# Nanobody variants against an HPt domain-containing protein

The target was an HPt domain-containing protein from Bacteroidota, or possibly one domain of it.

Target sequence: MVNKQAFTDTFQYFDKEVIIEIIDIFIDETPERLNGLEQNINEANFEKLRFNAHSLKGVVANFAAPAAVEKIKTLEKTAAELIETGGADFDKEIMLLNLATIKEMVYEMIEDLKVIKAES

Starting nanobody, numbered sequentially: ELQLVESGGGLVQAGGSLTVSCAASGDFSLIIWWGWSRQAPGKERELVAEINTLSFFYYADTVKGRFTISRDNAKNTLYLQMNSLKPEDTAMYYCAAVKSSRGGDFTEHWGQGTQVTVSG

All structures and outcomes were computed predictions, and none was confirmed by experiment.

## Round 1: Ile32Phe

The Ile32Phe variant was assessed first, and its predicted binding was far weaker than that of the start, which remained the working design. In CDR1, Ile32 had rested against target Ser55 and Val59. The variant could not be placed reliably, suggesting that an aromatic ring was too bulky for this helix surface.

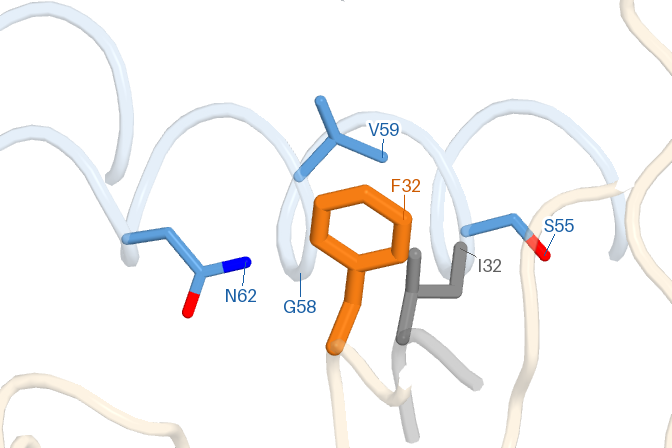
Ile32Phe is shown with target Ser55, Gly58, Val59 and Asn62, with the old side chain gray, the new one orange and target residues blue. Each close-up shows one of several predicted models, with close polar atoms joined by dashes; only those that persist from model to model count as bonds in the text.

## Round 2: Leu54His

Bearing Leu54His, the binder was predicted to bind far less strongly. Leu54 in CDR2 had nestled among target Thr10, Phe14, Ile19 and Asn62, its backbone hydrogen-bonding to the last. No dependable pose emerged, plausibly because polar histidine suited this largely hydrophobic patch poorly.

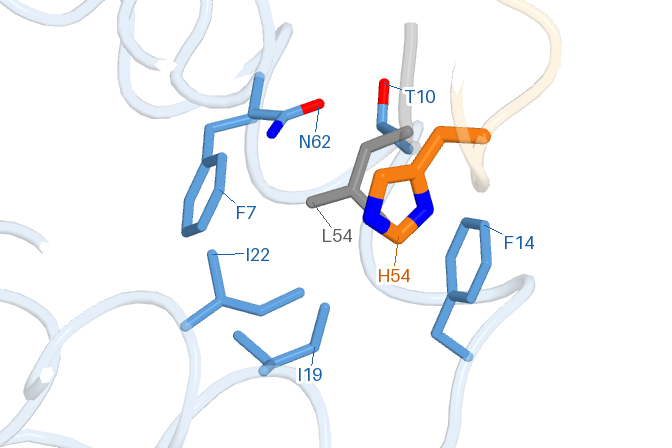
Leu54His is overlaid on the earlier pose near target Thr10, Phe14, Ile19 and Asn62.

## Round 3: Glu108Phe

The binder with Glu108Phe greatly underperformed the working design in prediction. Glu108 in CDR3 had lain against target Phe51. Two aromatic rings can pack well together, but the variant's placement was uncertain, perhaps because the rigid ring did not fit here.

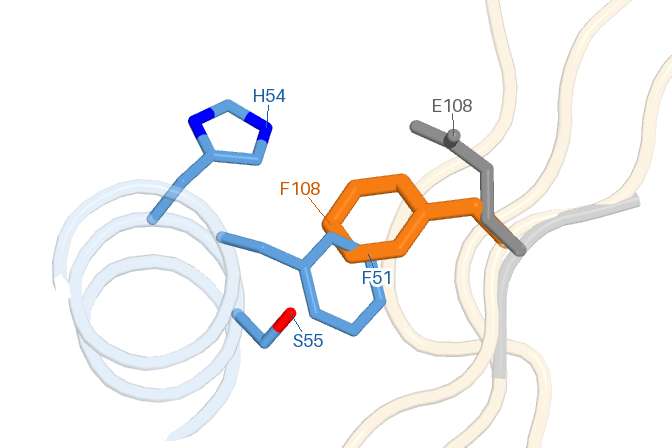
Glu108Phe is superposed on the earlier pose beside target Phe51, His54 and Ser55.

## Round 4: Arg102Pro

For Arg102Pro, computed binding was stronger than that of the working design, and the edit was kept. Arg102 in CDR3 had leaned on target Ile25, whereas proline made no lasting contact. Backbone hydrogen bonds from binder Ser101 and Gly103 to target Arg33 and Glu29, respectively, also disappeared. These losses did not explain the gain, although proline may have usefully stiffened the loop.

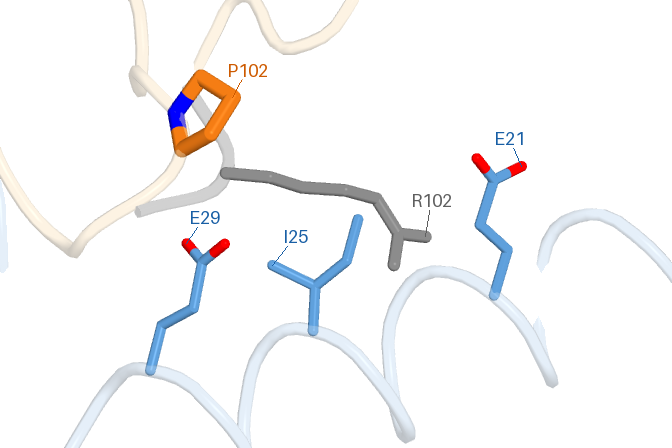
Arg102Pro is shown with target Glu21, Ile25 and Glu29.

## Round 5: Asn52Leu and Thr53Gly

With Asn52Leu and Thr53Gly in CDR2, the binder was expected to bind far less strongly. Asn52 had hydrogen-bonded to target Asn62 and the Gly58 backbone, while Thr53 grazed target Phe14, Ile22 and Asn62. A leucine side chain cannot form those bonds and glycine loosens a loop, so either edit could account for the unresolved pose.

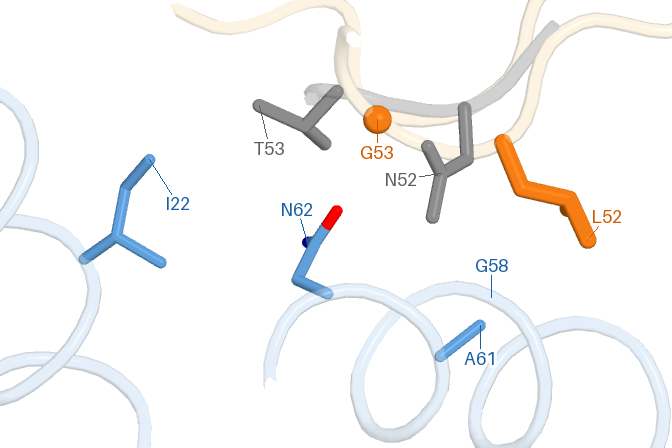
Asn52Leu and Thr53Gly are overlaid on the earlier pose near target Ile22, Gly58, Ala61 and Asn62.

## Round 6: Phe28Leu

The Phe28Leu binder fell short of the working design in predicted binding. Neither residue at this CDR1 position touched the target consistently, leaving the decline unexplained by contacts. The ring may have supported the loop's own shape.

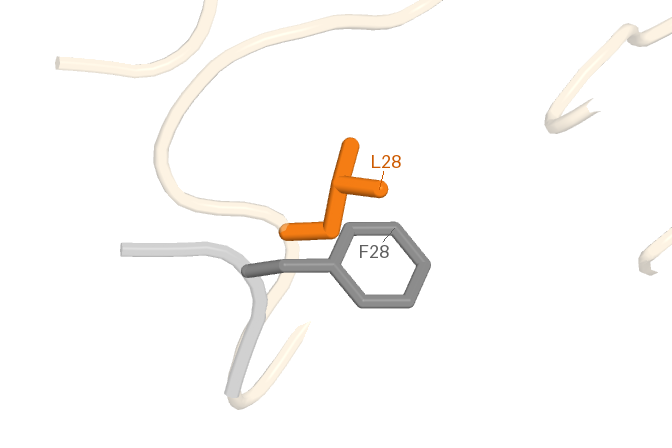
Phe28Leu is shown with no target residue near enough to draw.

## Round 7: Asn52Tyr and Phe106Leu

The variant combining Asn52Tyr and Phe106Leu had far weaker modelled binding than the working design. Phe106 in CDR3 had fitted among target Arg33, Phe51, Asn52, Ser55, Leu56 and Val59. Leucine may have underfilled that site, or tyrosine may have disrupted the hydrogen bonds of binder Asn52. No reliable complex was obtained, and the two effects could not be separated.

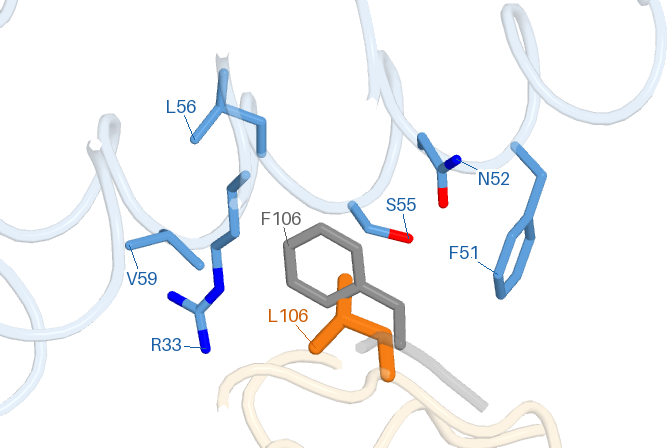
Phe106Leu is superposed on the earlier pose among target Arg33, Phe51, Ser55, Leu56 and Val59.

## Round 8: Val98Leu and Gly103Asp

Carrying Val98Leu and Gly103Asp in CDR3, the binder was predicted to bind much more weakly. Val98 had contacted target Phe51, and Gly103 had brushed target Glu32. The pose became uncertain, possibly through crowding by leucine or repulsion between the new aspartate and that glutamate.

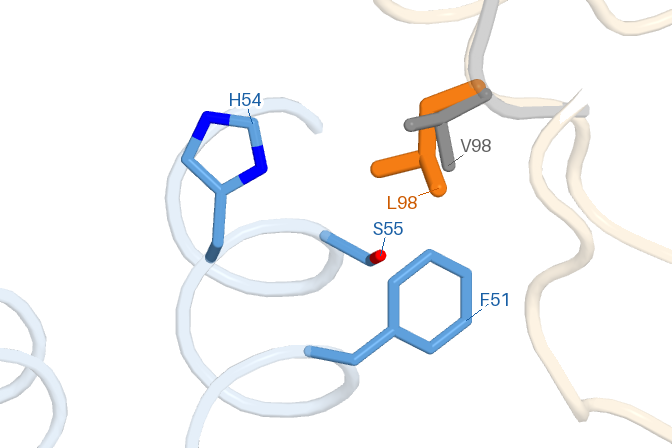
Val98Leu is overlaid on the earlier pose beside target Phe51, His54 and Ser55.

## Round 9: Thr53Ser

The binder with Thr53Ser trailed far behind the working design in prediction. Thr53 had only skimmed target Phe14, Ile22 and Asn62, yet removing its methyl group left no trustworthy pose. Such light contacts did not explain so large an effect; threonine's branching may have helped to shape CDR2.

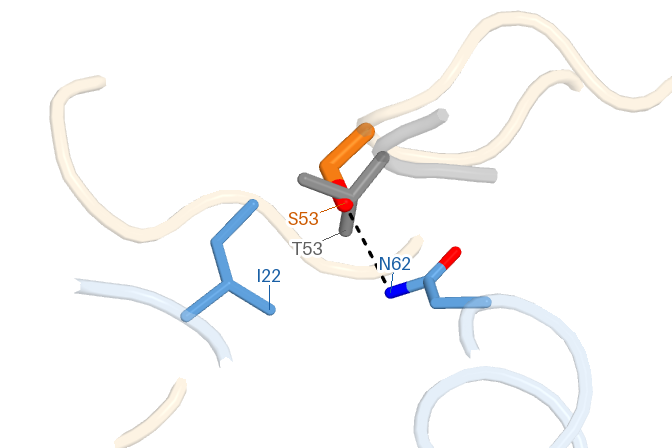
Thr53Ser is shown with target Ile22 and Asn62.

## Round 10: Leu54Pro and Gly103Leu

When Leu54Pro and Gly103Leu were assessed together, computed binding was far weaker than that of the working design. Leu54 had covered target Thr10, Phe14, Ile19 and Ile22 and made a backbone hydrogen bond to Asn62. Proline is shorter and lacks an amide hydrogen, while leucine at binder position 103 added bulk near target Glu32. Either change might explain why no clear binding mode was found.

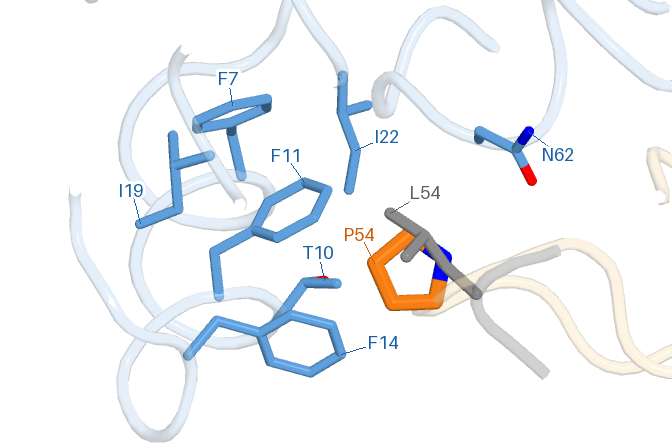
Leu54Pro is shown among target Thr10, Phe14, Ile19, Ile22 and Asn62.

## Round 11: Ser29Lys

Bearing Ser29Lys, the binder was predicted to bind far more strongly, and the edit joined Arg102Pro in the working design. Ser29 in CDR1 had made no persistent contact, but lysine formed a salt bridge with target Glu21. Binder Ser100 also gained a hydrogen bond to target Glu29. The long, positive side chain probably helped by reaching an acidic group beyond the range of serine.

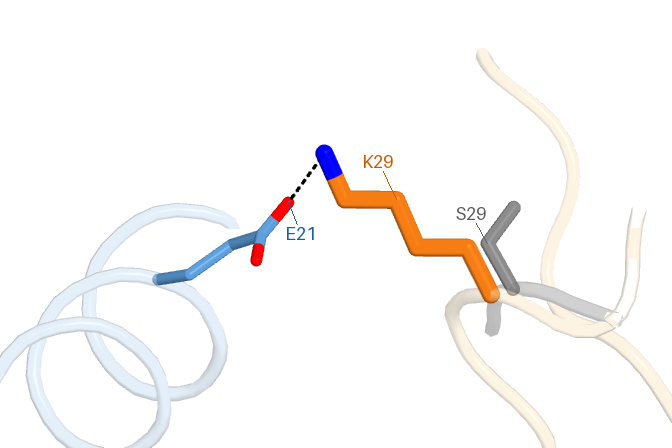
Ser29Lys is shown with target Glu21.

## Round 12: Ile32Thr and Gly104Tyr

The binder with Ile32Thr and Gly104Tyr greatly underperformed the working design in modelled binding. Ile32 had sat against target Gly58 and Val59, and the Gly104 backbone in CDR3 had hydrogen-bonded to target Arg33. The variant lacked a credible pose. Threonine may have weakened the nonpolar contact, or tyrosine may have distorted a turn that needed glycine.

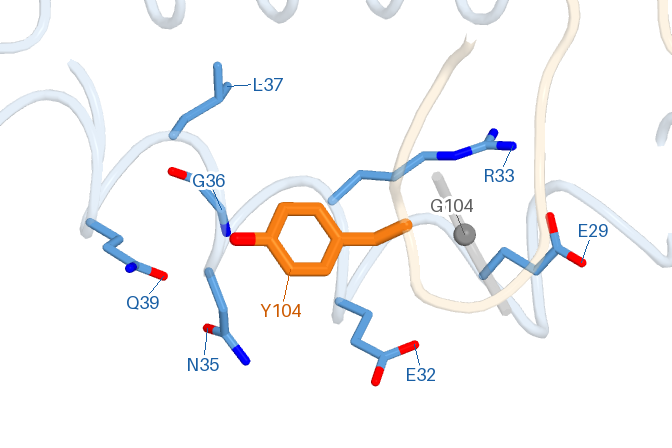
Gly104Tyr is superposed on the earlier pose near target Glu29, Glu32, Arg33 and Gly36.

## Round 13: Lys29Tyr and Trp33Gln

For the CDR1 pair Lys29Tyr and Trp33Gln, predicted binding was far weaker than that of the working design. Tyrosine removed the charge that had paired with target Glu21. Glutamine replaced an indole that had spanned target His54, Lys57 and Gly58 and hydrogen-bonded to the His54 backbone. Both losses could have contributed to the poorly defined complex.

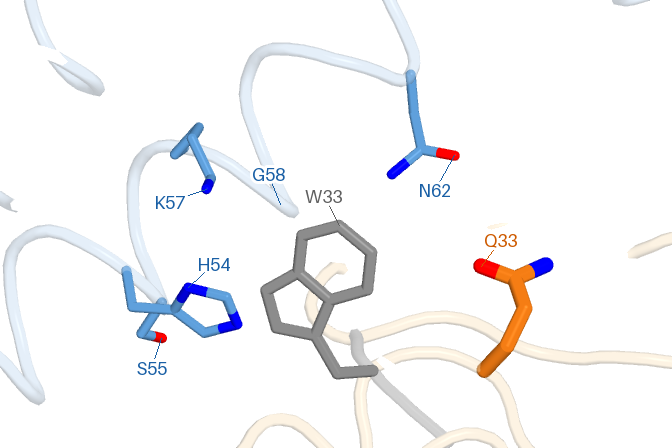
Trp33Gln is shown with target His54, Ser55, Lys57, Gly58 and Asn62.

## Round 14: Phe28Leu

With Phe28Leu, now beside Lys29, the binder was again expected to bind less strongly. Position 28 still made no regular target contact, but binder Leu30 lost its packing against target Glu21, as did binder Phe106 against target Asn52. This was consistent with an indirect role for the ring in positioning other residues.

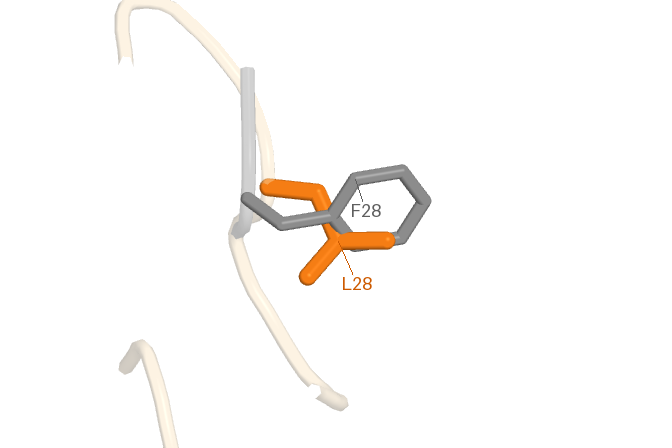
Phe28Leu is shown without target residues, none being close enough to draw.

## Round 15: Trp33Tyr and Glu50His

The binder with Trp33Tyr and Glu50His fell far below the working design in computed binding. Trp33 and the CDR2 residue Glu50 had each touched and hydrogen-bonded to target His54. A smaller ring and the loss of a carboxylate may have undone this shared grip, although the variant could not be positioned with confidence.

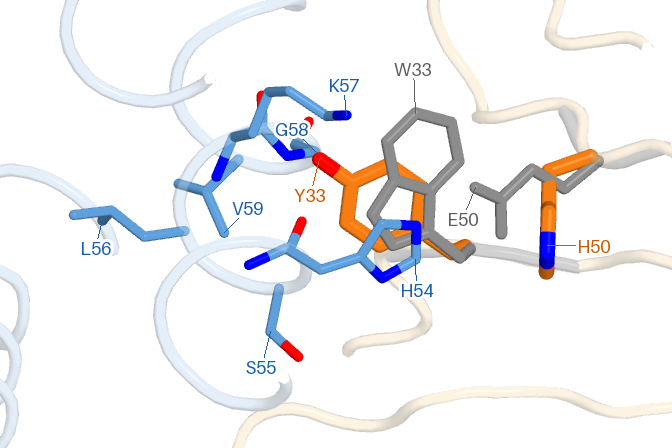
Trp33Tyr and Glu50His are overlaid on the earlier pose along target His54 to Val59.

## Round 16: Ser55Gly and Glu108Ile

The variant with Ser55Gly and Glu108Ile had stronger predicted binding than the working design, and both edits were kept. Binder Ser55 in CDR2 had grazed target Phe14, whereas glycine made no sustained contact. Ile108 lay against target Phe51, as glutamate had. Binder Leu30 lost contact with target Ile25, and binder Ser100 lost its hydrogen bond to target Glu29. Isoleucine may have given Phe51 a nonpolar partner without the bulk of the phenylalanine tried earlier, but neither edit was tested alone.

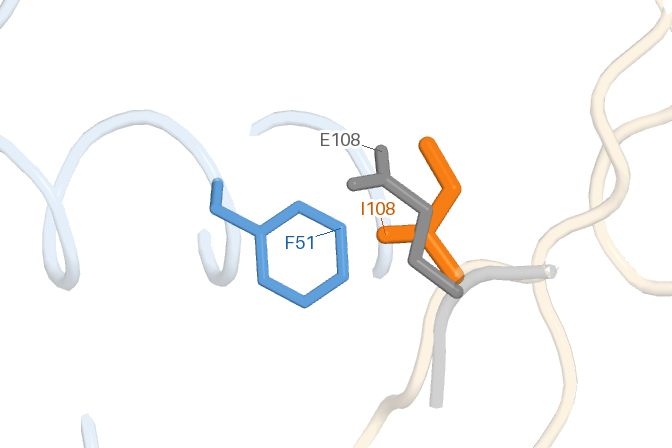
Glu108Ile is shown with target Phe51.

## Round 17: Gly104Glu and Thr107Tyr

Carrying Gly104Glu and Thr107Tyr in CDR3, the binder was predicted to bind far less strongly. The Gly104 backbone had hydrogen-bonded to target Arg33, and Thr107 had lightly touched target Phe51. Despite the prospect of charge and aromatic pairing, no reliable pose resulted, perhaps because the loop could not accommodate larger side chains.

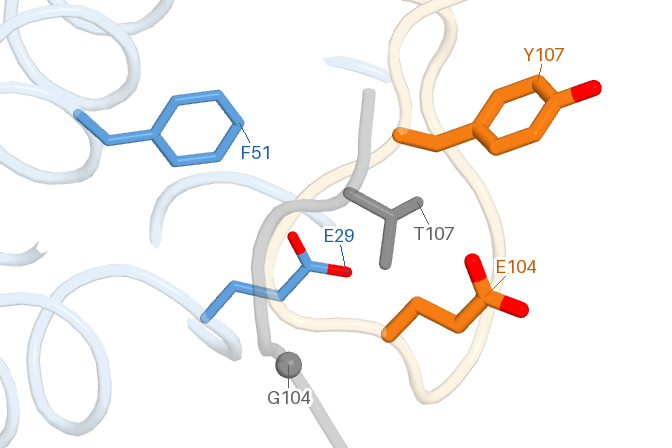
Gly104Glu and Thr107Tyr are shown with target Glu29 and Phe51.

## The final design and the target's preferences

The best design carried Ser29Lys, Ser55Gly, Arg102Pro and Glu108Ile. Its predicted binding was far stronger than that of the start, and its interface was modelled with confidence.

Final sequence: ELQLVESGGGLVQAGGSLTVSCAASGDFKLIIWWGWSRQAPGKERELVAEINTLGFFYYADTVKGRFTISRDNAKNTLYLQMNSLKPEDTAMYYCAAVKSSPGGDFTIHWGQGTQVTVSG

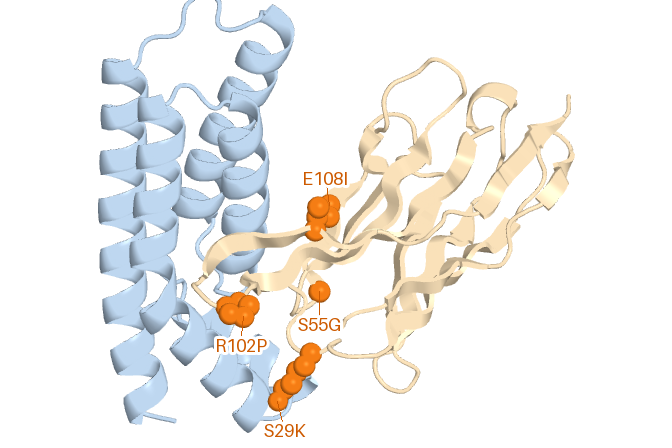
The final complex is shown with the target pale blue, the binder pale orange and side chains that differ from the start as orange spheres.

The predictions favored a binder with hydrophobic side chains of well-matched size: Ile32 on target Gly58 and Val59, Leu54 on target Phe14, Ile19 and Ile22, and Phe56 on target Ala61. Binder Val98, Phe106 and Ile108 gathered around target Phe51.

The favored polar contacts were a positive charge at binder position 29 for target Glu21, binder Trp33 and Glu50 for target His54, and binder Asn52 for target Gly58 and Asn62. Binder Ser100 and the Gly104 backbone held target Arg33. Phe28, Thr53 and Pro102 were preferred in the binder despite little or no target contact, possibly for loop shape.

The predictions disfavored phenylalanine at binder positions 32 and 108, histidine at 54, serine at 53 and leucine at 28. Every variant replacing binder Trp33, Asn52, Gly103 or Gly104 also fared far worse, although each carried a second edit that may have been responsible.